Changes to a minibinder against an Acidimicrobiaceae tRNA-binding protein

The starting design was a 66-residue helical minibinder, modelled against a tRNA-binding protein from an Acidimicrobiaceae bacterium, possibly a single domain of it.

Target: MSPTGKFHRIDPEGLPYHPESLQRKPDVGLSELLALDVRVGRVVSVEDNDGARDPAYAISVDFGPAIGLLVTSAKVRNYGVDQLLGRLVVGVINLGSRKIASVLSEFLILGALMPDGTVKLLGFDDAEVVPGMSIG

Starting design: QSWSPERVERVYERIRALGGEMSPAVRKRFRLMVRAIPPESAEGSLRNFVRIASEDLGRDVSALLQ

The predicted pose of the binder on its target:
């Protein structure tokens, strides 16, 4: 199985995450972007993912009343629990679920992919942003 | 309209009664949800969980939401 199938990695050595080394992807249509269900959520729980080979948290996110709570395993140990709890995040919620260690991974948390394999999470400038809002 | 707190708790109890029929991963998923869910998101969370549980069990348990 190729390492390219793992979250947050497109290269097993980590090199493609350097901005100057990433090739531009081919053009796609707007419909490809709109097929993704990308939502704002709020982190409501952070726990260790004990069975993961790489350090990860099991993160529960409230995506609002219509969607409800989803859980993911995310390599964001560069954050403390107090920095994550209550934080607004961006997730792609319609990729299906995967089991990672003992945790079902039900959404992909988005952020800047760092060369060391961590993710620097997106944030919002405005207090009017609420869970369940769509990203477009 | 959104579910009452009493209905949410009844659905929780019905899901707990599945017990060891659910895989360890799905049981953990339930615990994470119960611990963390805001009341206003409980109905959506439980509808999603029942779908997960049905897939895990190989049978439709959506009647638990009644």
């Amino acid at each position: 199985m190729s390492p390219t199938g793992k979250f947050h990695r497109i290269d097993p050595e980590g090199l493609p995450y350097h901005p100057e080394s990433l090739q531009r992807k081919p053009d796609v249509g707007l419909s490809e972007l709109l097929a993704l269900d990308v939502r704002v959520g709020r982190v409501v729980s952070v726990e260790d993912n004990d069975g993961a080979r790489d350090p990860a948290y099991a993160i529960s996110v409230d995506f609002g009343p219509a969607i409800g709570l989803l859980v993911t395993s995310a390599k964001v140990r560069n954050y403390g629990v107090d920095q994550l709890l209550g934080r607004l995040v961006v997730g792609v919620i319609n990729l299906g679920s995967r089991k990672i260690a003992s945790v079902l991974s039900e959404f992909l948390i988005l952020g800047a992919l760092m060369p060391d394999g961590t993710v620097k999470l997106l944030g919002f400038d405005d207090a009017e942003v609420v869970p369940g809002m769509s990203i477009g | 309209q959104s579910w009452s707190p009493e209905r949410v708790e009844r659905v929780y109890e019905r899901i707990r009664a599945l017990g060891g029929e659910m895989s360890p991963a799905v049981r953990k998923r339930f615990r994470l949800m119960v611990r963390a869910i805001p009341p206003e998101s409980a109905e959506g969370s439980l509808r999603n969980f029942v779908r997960i549980a049905s897939e895990d069990l190989g049978r439709d348990v959506s009647a638990l939401l009644q």

The binder lay across several target strands and their neighbouring loops. Its second helix reached from target K99 and S102 over V71 and L69 to E47 and V44. The following loop met target D62 and G64, and the third helix touched L69.

All structures and binding effects here were computed and would need experiments to confirm them. Each mutant was compared with the reference, the best design up to that point.

Mutant 1 combined R29Y, R35N and S45V. Binder R29 and R35 had formed salt bridges with target E106 and E47, respectively, and both R29 and binder S45 had hydrogen-bonded to the target L69 backbone. The predicted effect was much weaker binding. No reliable bound arrangement emerged. Losing two positive charges and a hydroxyl probably stripped away polar anchors, though no single change could be blamed.

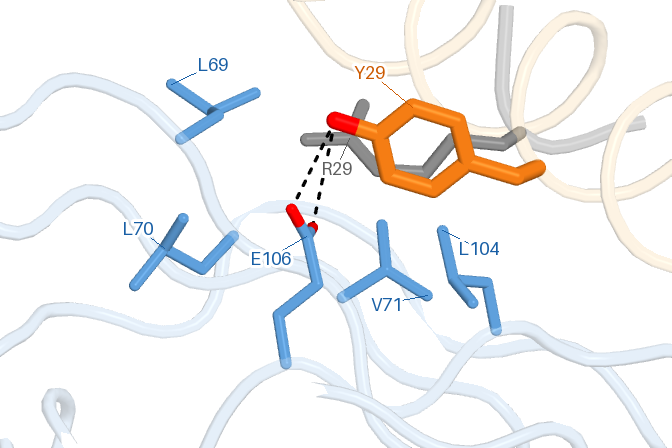
R29Y near target L69, V71 and E106, with the old side chain gray, the new one orange and target residues blue. These views use one predicted model apiece and draw its polar contacts as dashes; only those that persist from model to model count as bonds in the text.

Mutant 2 carried A36I, P38A and S41A. Binder A36 had rested on target V44 and P38 on D62, while S41 had hydrogen-bonded to D62 and the G64 backbone. Interaction with the target was predicted to be strongly disfavoured. The binder could not be placed with confidence. Isoleucine may have crowded position 36, while the alanines removed the loop's rigid ring and its hydroxyl.

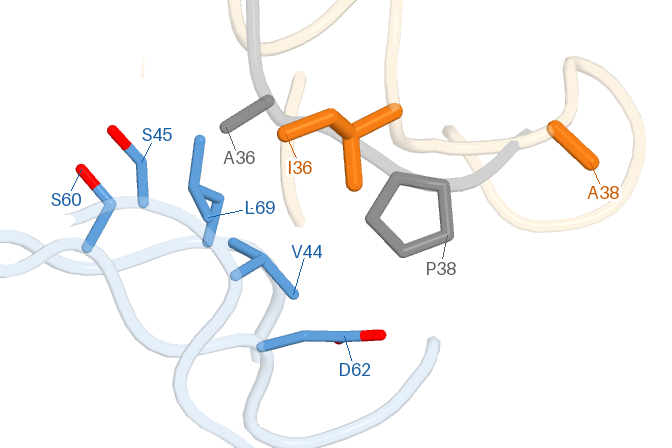
A36I and P38A beside target V44, D62 and L69.

Mutant 3 introduced K28R, R29K and S45W. Binder K28 had hydrogen-bonded to target S102 and touched V103, R29 had linked target L69 and E106, and S45 had bonded to the L69 backbone. The computed verdict was severely destabilizing for binding. The complex was too uncertain to read contacts from. Lysine might not reproduce arginine's forked hydrogen bonding, and tryptophan might not fit a serine's space.

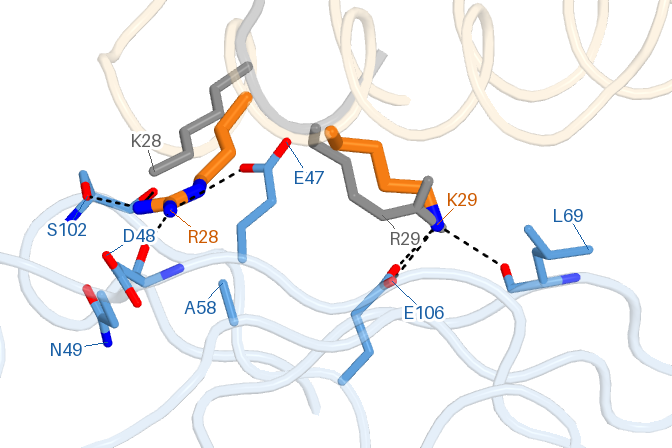
R29K and K28R among target E47, L69, S102 and E106.

Mutant 4 tested K28R alone, replacing the lysine that met target S102 and V103. With it introduced, predicted binding was essentially unchanged. R28 kept both partners and added a salt bridge to target E47 and a hydrogen bond to the D48 backbone; binder R31 also paired with E47. Exposed polar contacts compete with water, which may explain the lack of gain. This shifted suspicion in mutant 3 toward R29K or S45W.

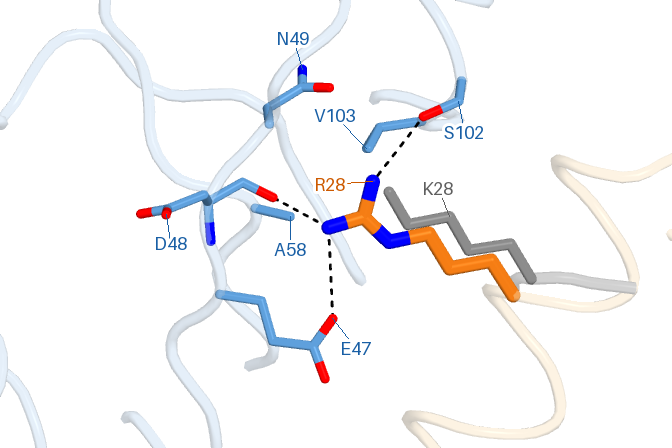
K28R with target E47, D48, S102 and V103.

Mutant 5 combined K28Y, P38Y and S45V, replacing binder residues that had touched target S102, D62 and L69, respectively. Against the reference, its predicted binding was judged far worse. No dependable docking was found. The tyrosines added bulk at separate sites and valine lacked serine's hydrogen-bonding group, so several explanations remained open.

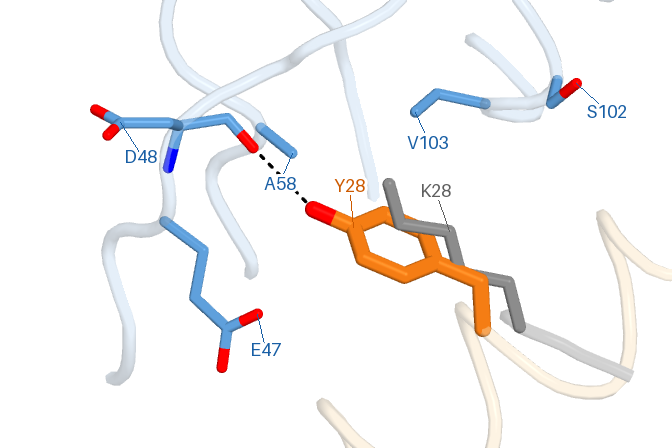
K28Y near target E47, S102 and V103.

Mutant 6 carried R35N, S45V and I52L. Binder R35 had paired with target E47, S45 had bonded to the L69 backbone, and I52 had only grazed L104 and E106. The mutant was predicted to be a much weaker binder than the reference. Its position on the target was unresolved. S45V had now appeared in three such mutants, suggesting that a branched, nonpolar side chain suited this backbone site poorly.

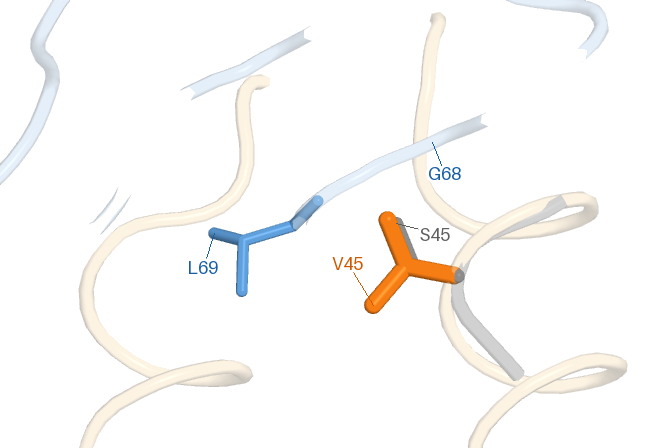
S45V beside target G68 and L69, with the mutant laid onto the earlier design's pose.

Mutant 7 made the single change G44A in the third helix, where glycine had only brushed the target loop from P65 to G68. The likely effect, by calculation, was stronger binding. The new methyl group sat against target I67, and binder N48 gained hydrogen bonds to the backbone of I67 and L69. Alanine plausibly filled a small gap and steadied the helix, which glycine tends to loosen. This became the reference.

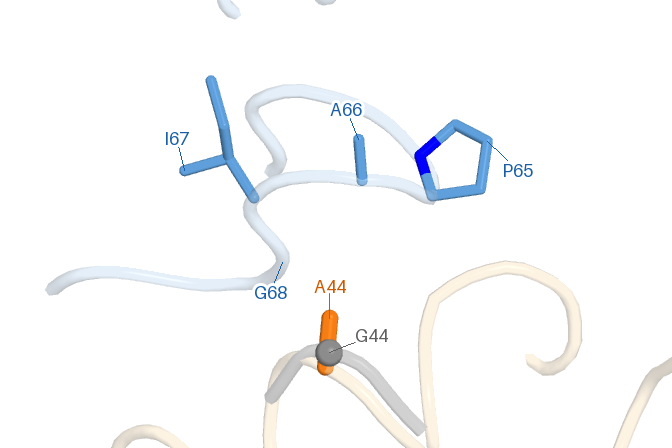
G44A against the target loop of P65, A66, I67 and G68.

Mutant 8 added Y12I and N48H. Binder Y12, in the first helix, had no lasting target contact; N48 had touched target L70 and bonded to the I67 and L69 backbone. The modelled interaction was favoured. H48 gave up the backbone bonds but stayed against L70 and hydrogen-bonded to target E106. Binder R29 gained contact with target L104, L32 with V71, and P38 with L69. Histidine's flat, polar ring seemed suited to a leucine beside a carboxylate, although I12, still off the interface, might have helped through the fold. Both changes were carried forward.

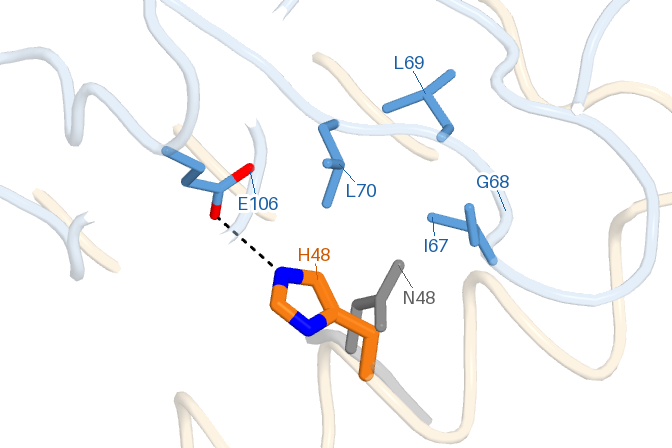
N48H among target I67, L69, L70 and E106.

Mutant 9 introduced K28H, M33I and A44L. Binder K28 had bonded to target S102, M33 had lain against L69, and A44 against I67. The changes were predicted to be strongly destabilizing for binding. No trustworthy complex resulted. Leucine may have overfilled the space that suited alanine, or the shorter side chains at 28 and 33 may have missed their partners.

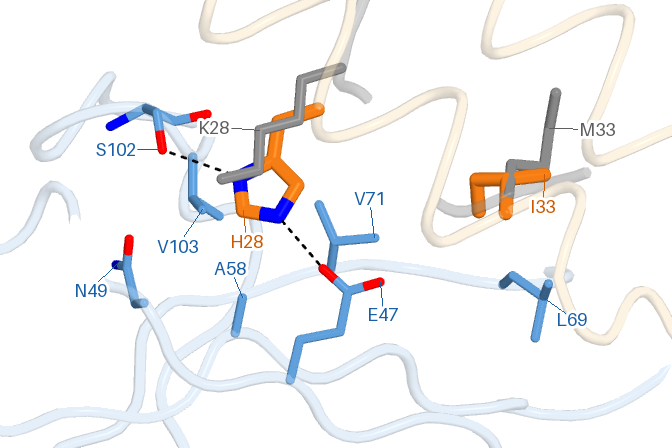
K28H and M33I near target L69, V71 and S102.

Mutant 10 combined L32D, A36V and S45D. Binder L32 had covered target E47 and V71, A36 had touched V44, and S45 had bonded to the L69 backbone. The computed result was a severe impairment of binding. The binding mode was left undefined. The aspartates brought negative charge to an already acidic face, one of them beside E47 in place of a hydrophobic contact, which was a plausible cause.

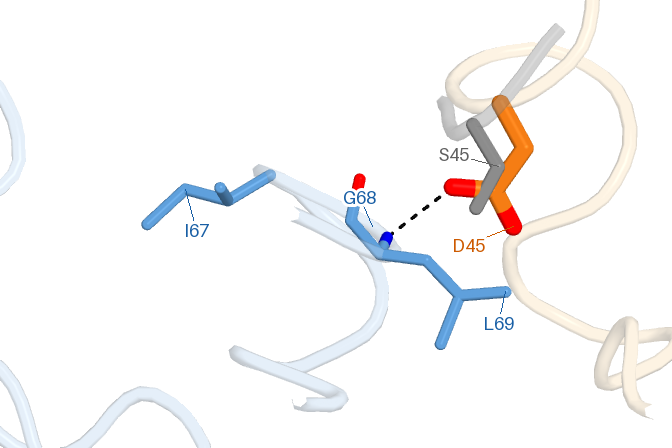
S45D next to target I67, G68 and L69.

Mutant 11 paired K28R with R35K, at binder positions that had engaged target S102 and E47, respectively. Its predicted binding was judged equivalent to that of the reference. K35 preserved the salt bridge, and R28 kept S102 while reaching target E47 and the D48 backbone. Binder P38 lost contact with target L69. Either basic residue appeared to serve at these positions, and the reference was retained.

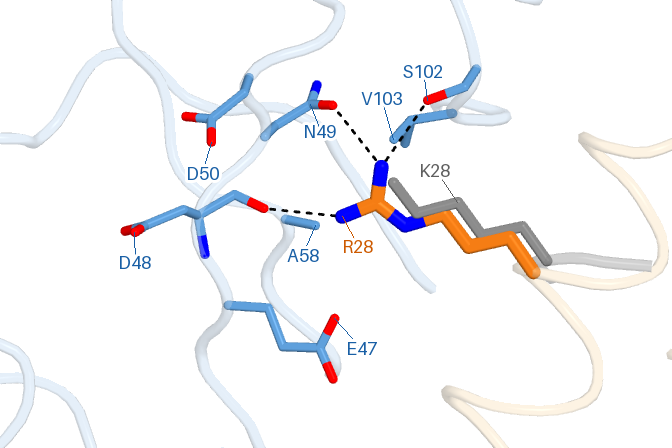
K28R with target E47, D48 and S102.

Mutant 12 isolated I52L, at a third-helix position that had lightly touched target L104 and E106. It was predicted to bind about as well as the reference. L52 only skimmed E106, and binder R29 lost its contact with target L104. The position was probably too peripheral for this difference in branching to matter.

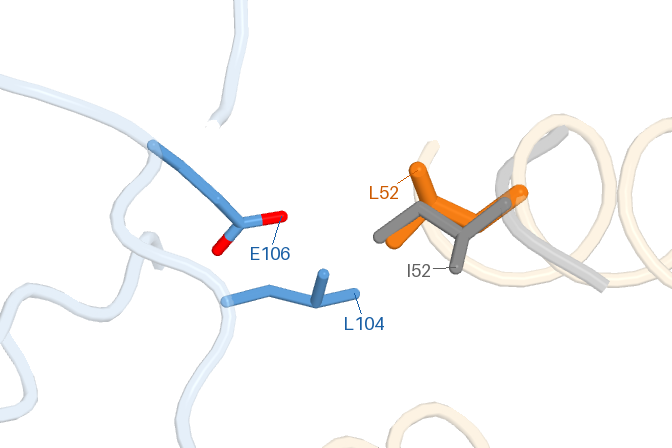
I52L near target L104 and E106.

Mutant 13 carried L32F, A44P and S45A. Binder L32 had sat on target E47 and V71, A44 on I67, and S45 had bonded to the L69 backbone. The expected effect was far weaker binding. The model settled on no convincing placement. Proline could have distorted the third helix, alanine could not supply serine's side-chain hydrogen bond, and phenylalanine may have been too large.

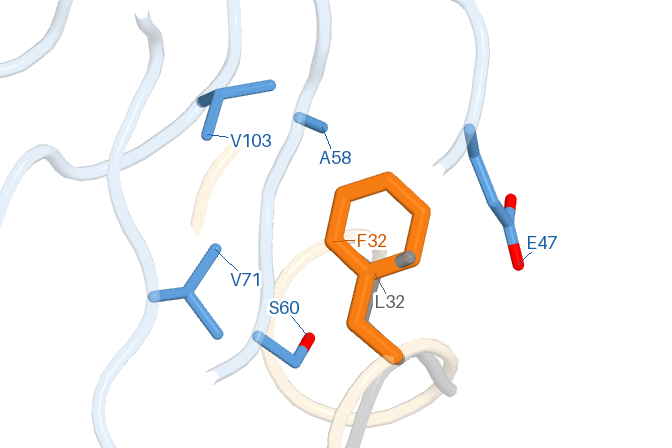
L32F among target E47, S60, V71 and V103.

Mutant 14 tested R35N alone, replacing the arginine paired with target E47. Predicted interaction with the target was largely unaffected. N35 made no persistent contact and binder P38 left target L69, but binder R31 took up a salt bridge with E47, apparently compensating. With I52L also tolerated alone, S45V became the likeliest cause of the loss in mutant 6, although that mutant had a different parent.

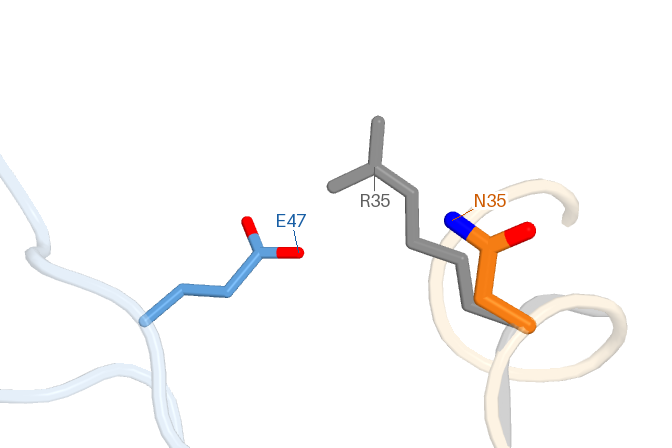
R35N and target E47.

Mutant 15 combined W3F and K28R. Binder W3, near the N-terminus, had no regular target partner, and K28 had bonded to target S102. The computed verdict was neutral for binding. F3 stayed off the interface. R28 contacted target S102, V103 and the D48 backbone, while binder M33 lost target L69. Arginine's extra reach again seemed to bring no net benefit.

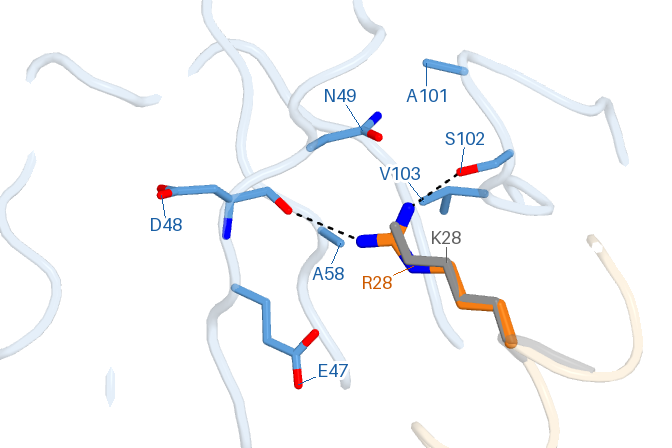
K28R near target D48, S102 and V103.

Mutant 16 introduced A25W, L32Y and S41Y. Binder A25 had touched target K99, L32 had touched E47 and V71, and S41 had bonded to D62 and the G64 backbone. With these changes, binding was predicted to be badly impaired. No credible bound structure was obtained. Three large aromatic side chains probably prevented a close approach, but their separate effects were unknown.

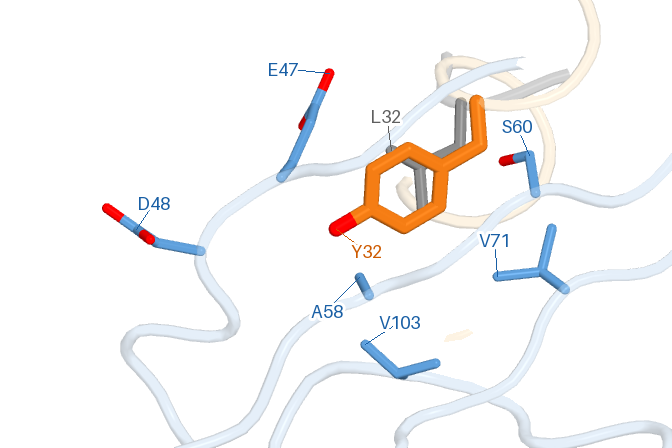
L32Y beside target E47, S60 and V71.

Mutant 17 made the single change A36F, where alanine had rested on target V44. Its modelled binding was judged far worse than that of the reference. F36 touched target V44 and S45, and binder I52 gained target L104. However, binder M33 and P38 both lost target L69, and R29 lost L104. The ring probably wedged the helix away from its seat, consistent with the poor predictions for mutants containing A36I or A36V.

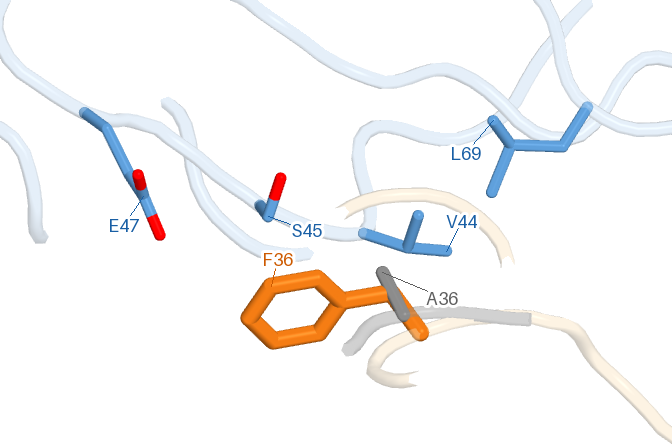
A36F with target V44, S45, E47 and L69.

Mutant 18 carried S2L, G20P and R35K. Binder S2 and G20, the latter in the first helix, had no consistent target contacts; R35 had paired with target E47. The mutant was predicted to be a stronger binder than the reference. K35 kept the salt bridge, binder R31 joined it on E47, and binder A25 gained target L104. L2 and P20 stayed off the interface. As R35K had brought no gain in mutant 11, an indirect effect on the fold was possible, but the contacts did not settle the cause. All three changes were carried forward.

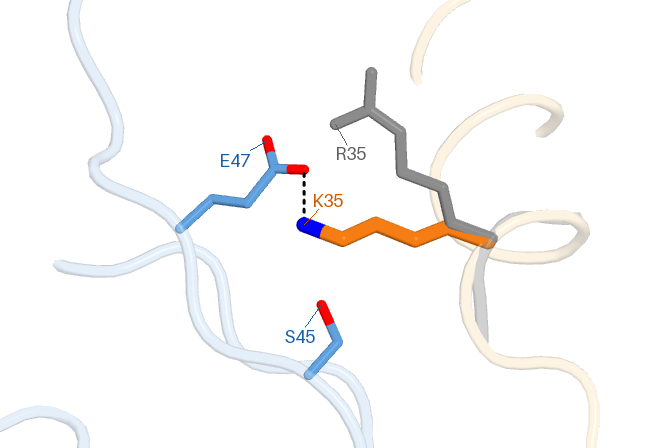
R35K near target S45 and E47.

Mutant 19 restored two starting residues with A44G and H48N. Binder A44 had touched target I67, while H48 had lain on L70 and bonded to E106. The predicted effect was weaker binding. G44 and N48 made only glancing contact with the target. Binder S45 gained packing against target L69, but R29 lost L104. The result supported the pair A44 and H48 as the third helix's likely grip, without separating their contributions.

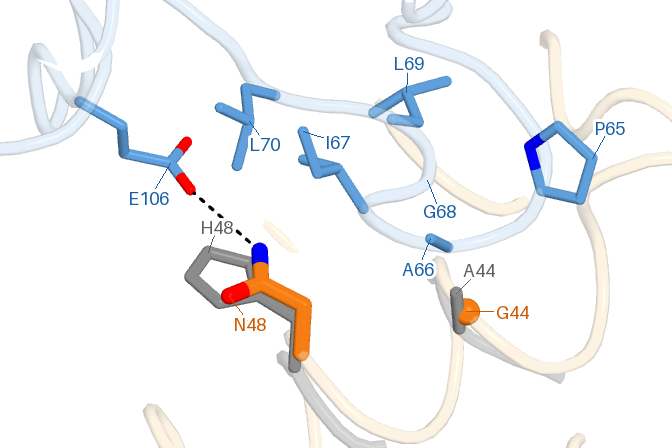
H48N and A44G near target I67, L69, L70 and E106.

The best design overall was mutant 18, carrying S2L, Y12I, G20P, R35K, G44A and N48H. It was predicted to bind far better than the starting design, with a confidently modelled interface.

Final design: QLWSPERVERVIERIRALGPEMSPAVRKRFRLMVKAIPPESAEASLRHFVRIASEDLGRDVSALLQ

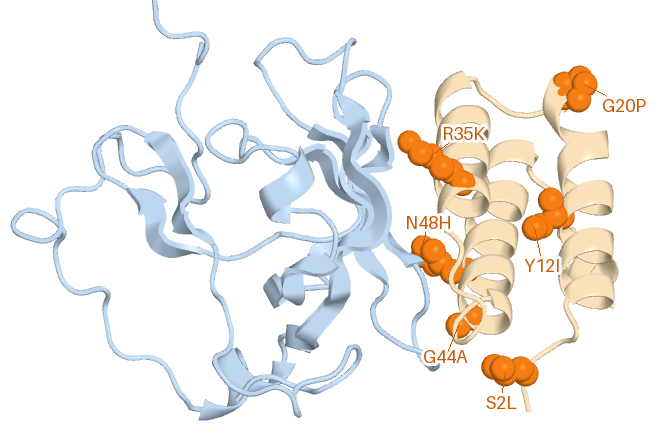
The final complex, with the target pale blue, the binder pale orange and side chains that differ from the start shown as orange spheres.

For this target, the predictions favoured a close hydrophobic fit bordered by polar anchors. Binder L32 and M33 covered target V71 and L69, and P38 met L69 and D62. Alanines at 25, 36 and 44 sat against target K99 and L104, V44, and I67, respectively. Single changes supported alanine over phenylalanine at 36 and over glycine at 44.

Among polar residues, the predictions favoured arginine at binder 29, spanning target E106 and the L69 backbone, and serines at 41 and 45, bonding to D62 and nearby target backbone. Histidine at 48 suited target L70 and E106. These preferences rested on combined changes. Target E47 was served by a basic residue at binder 31 or 35, and position 28 accepted lysine or arginine beside target S102.

The predictions argued against bulk at binder 36 and, less directly, against replacing binder S45, putting acidic or aromatic residues at 32, or placing leucine or proline at 44. Extra polar contacts from position 28 brought no predicted gain.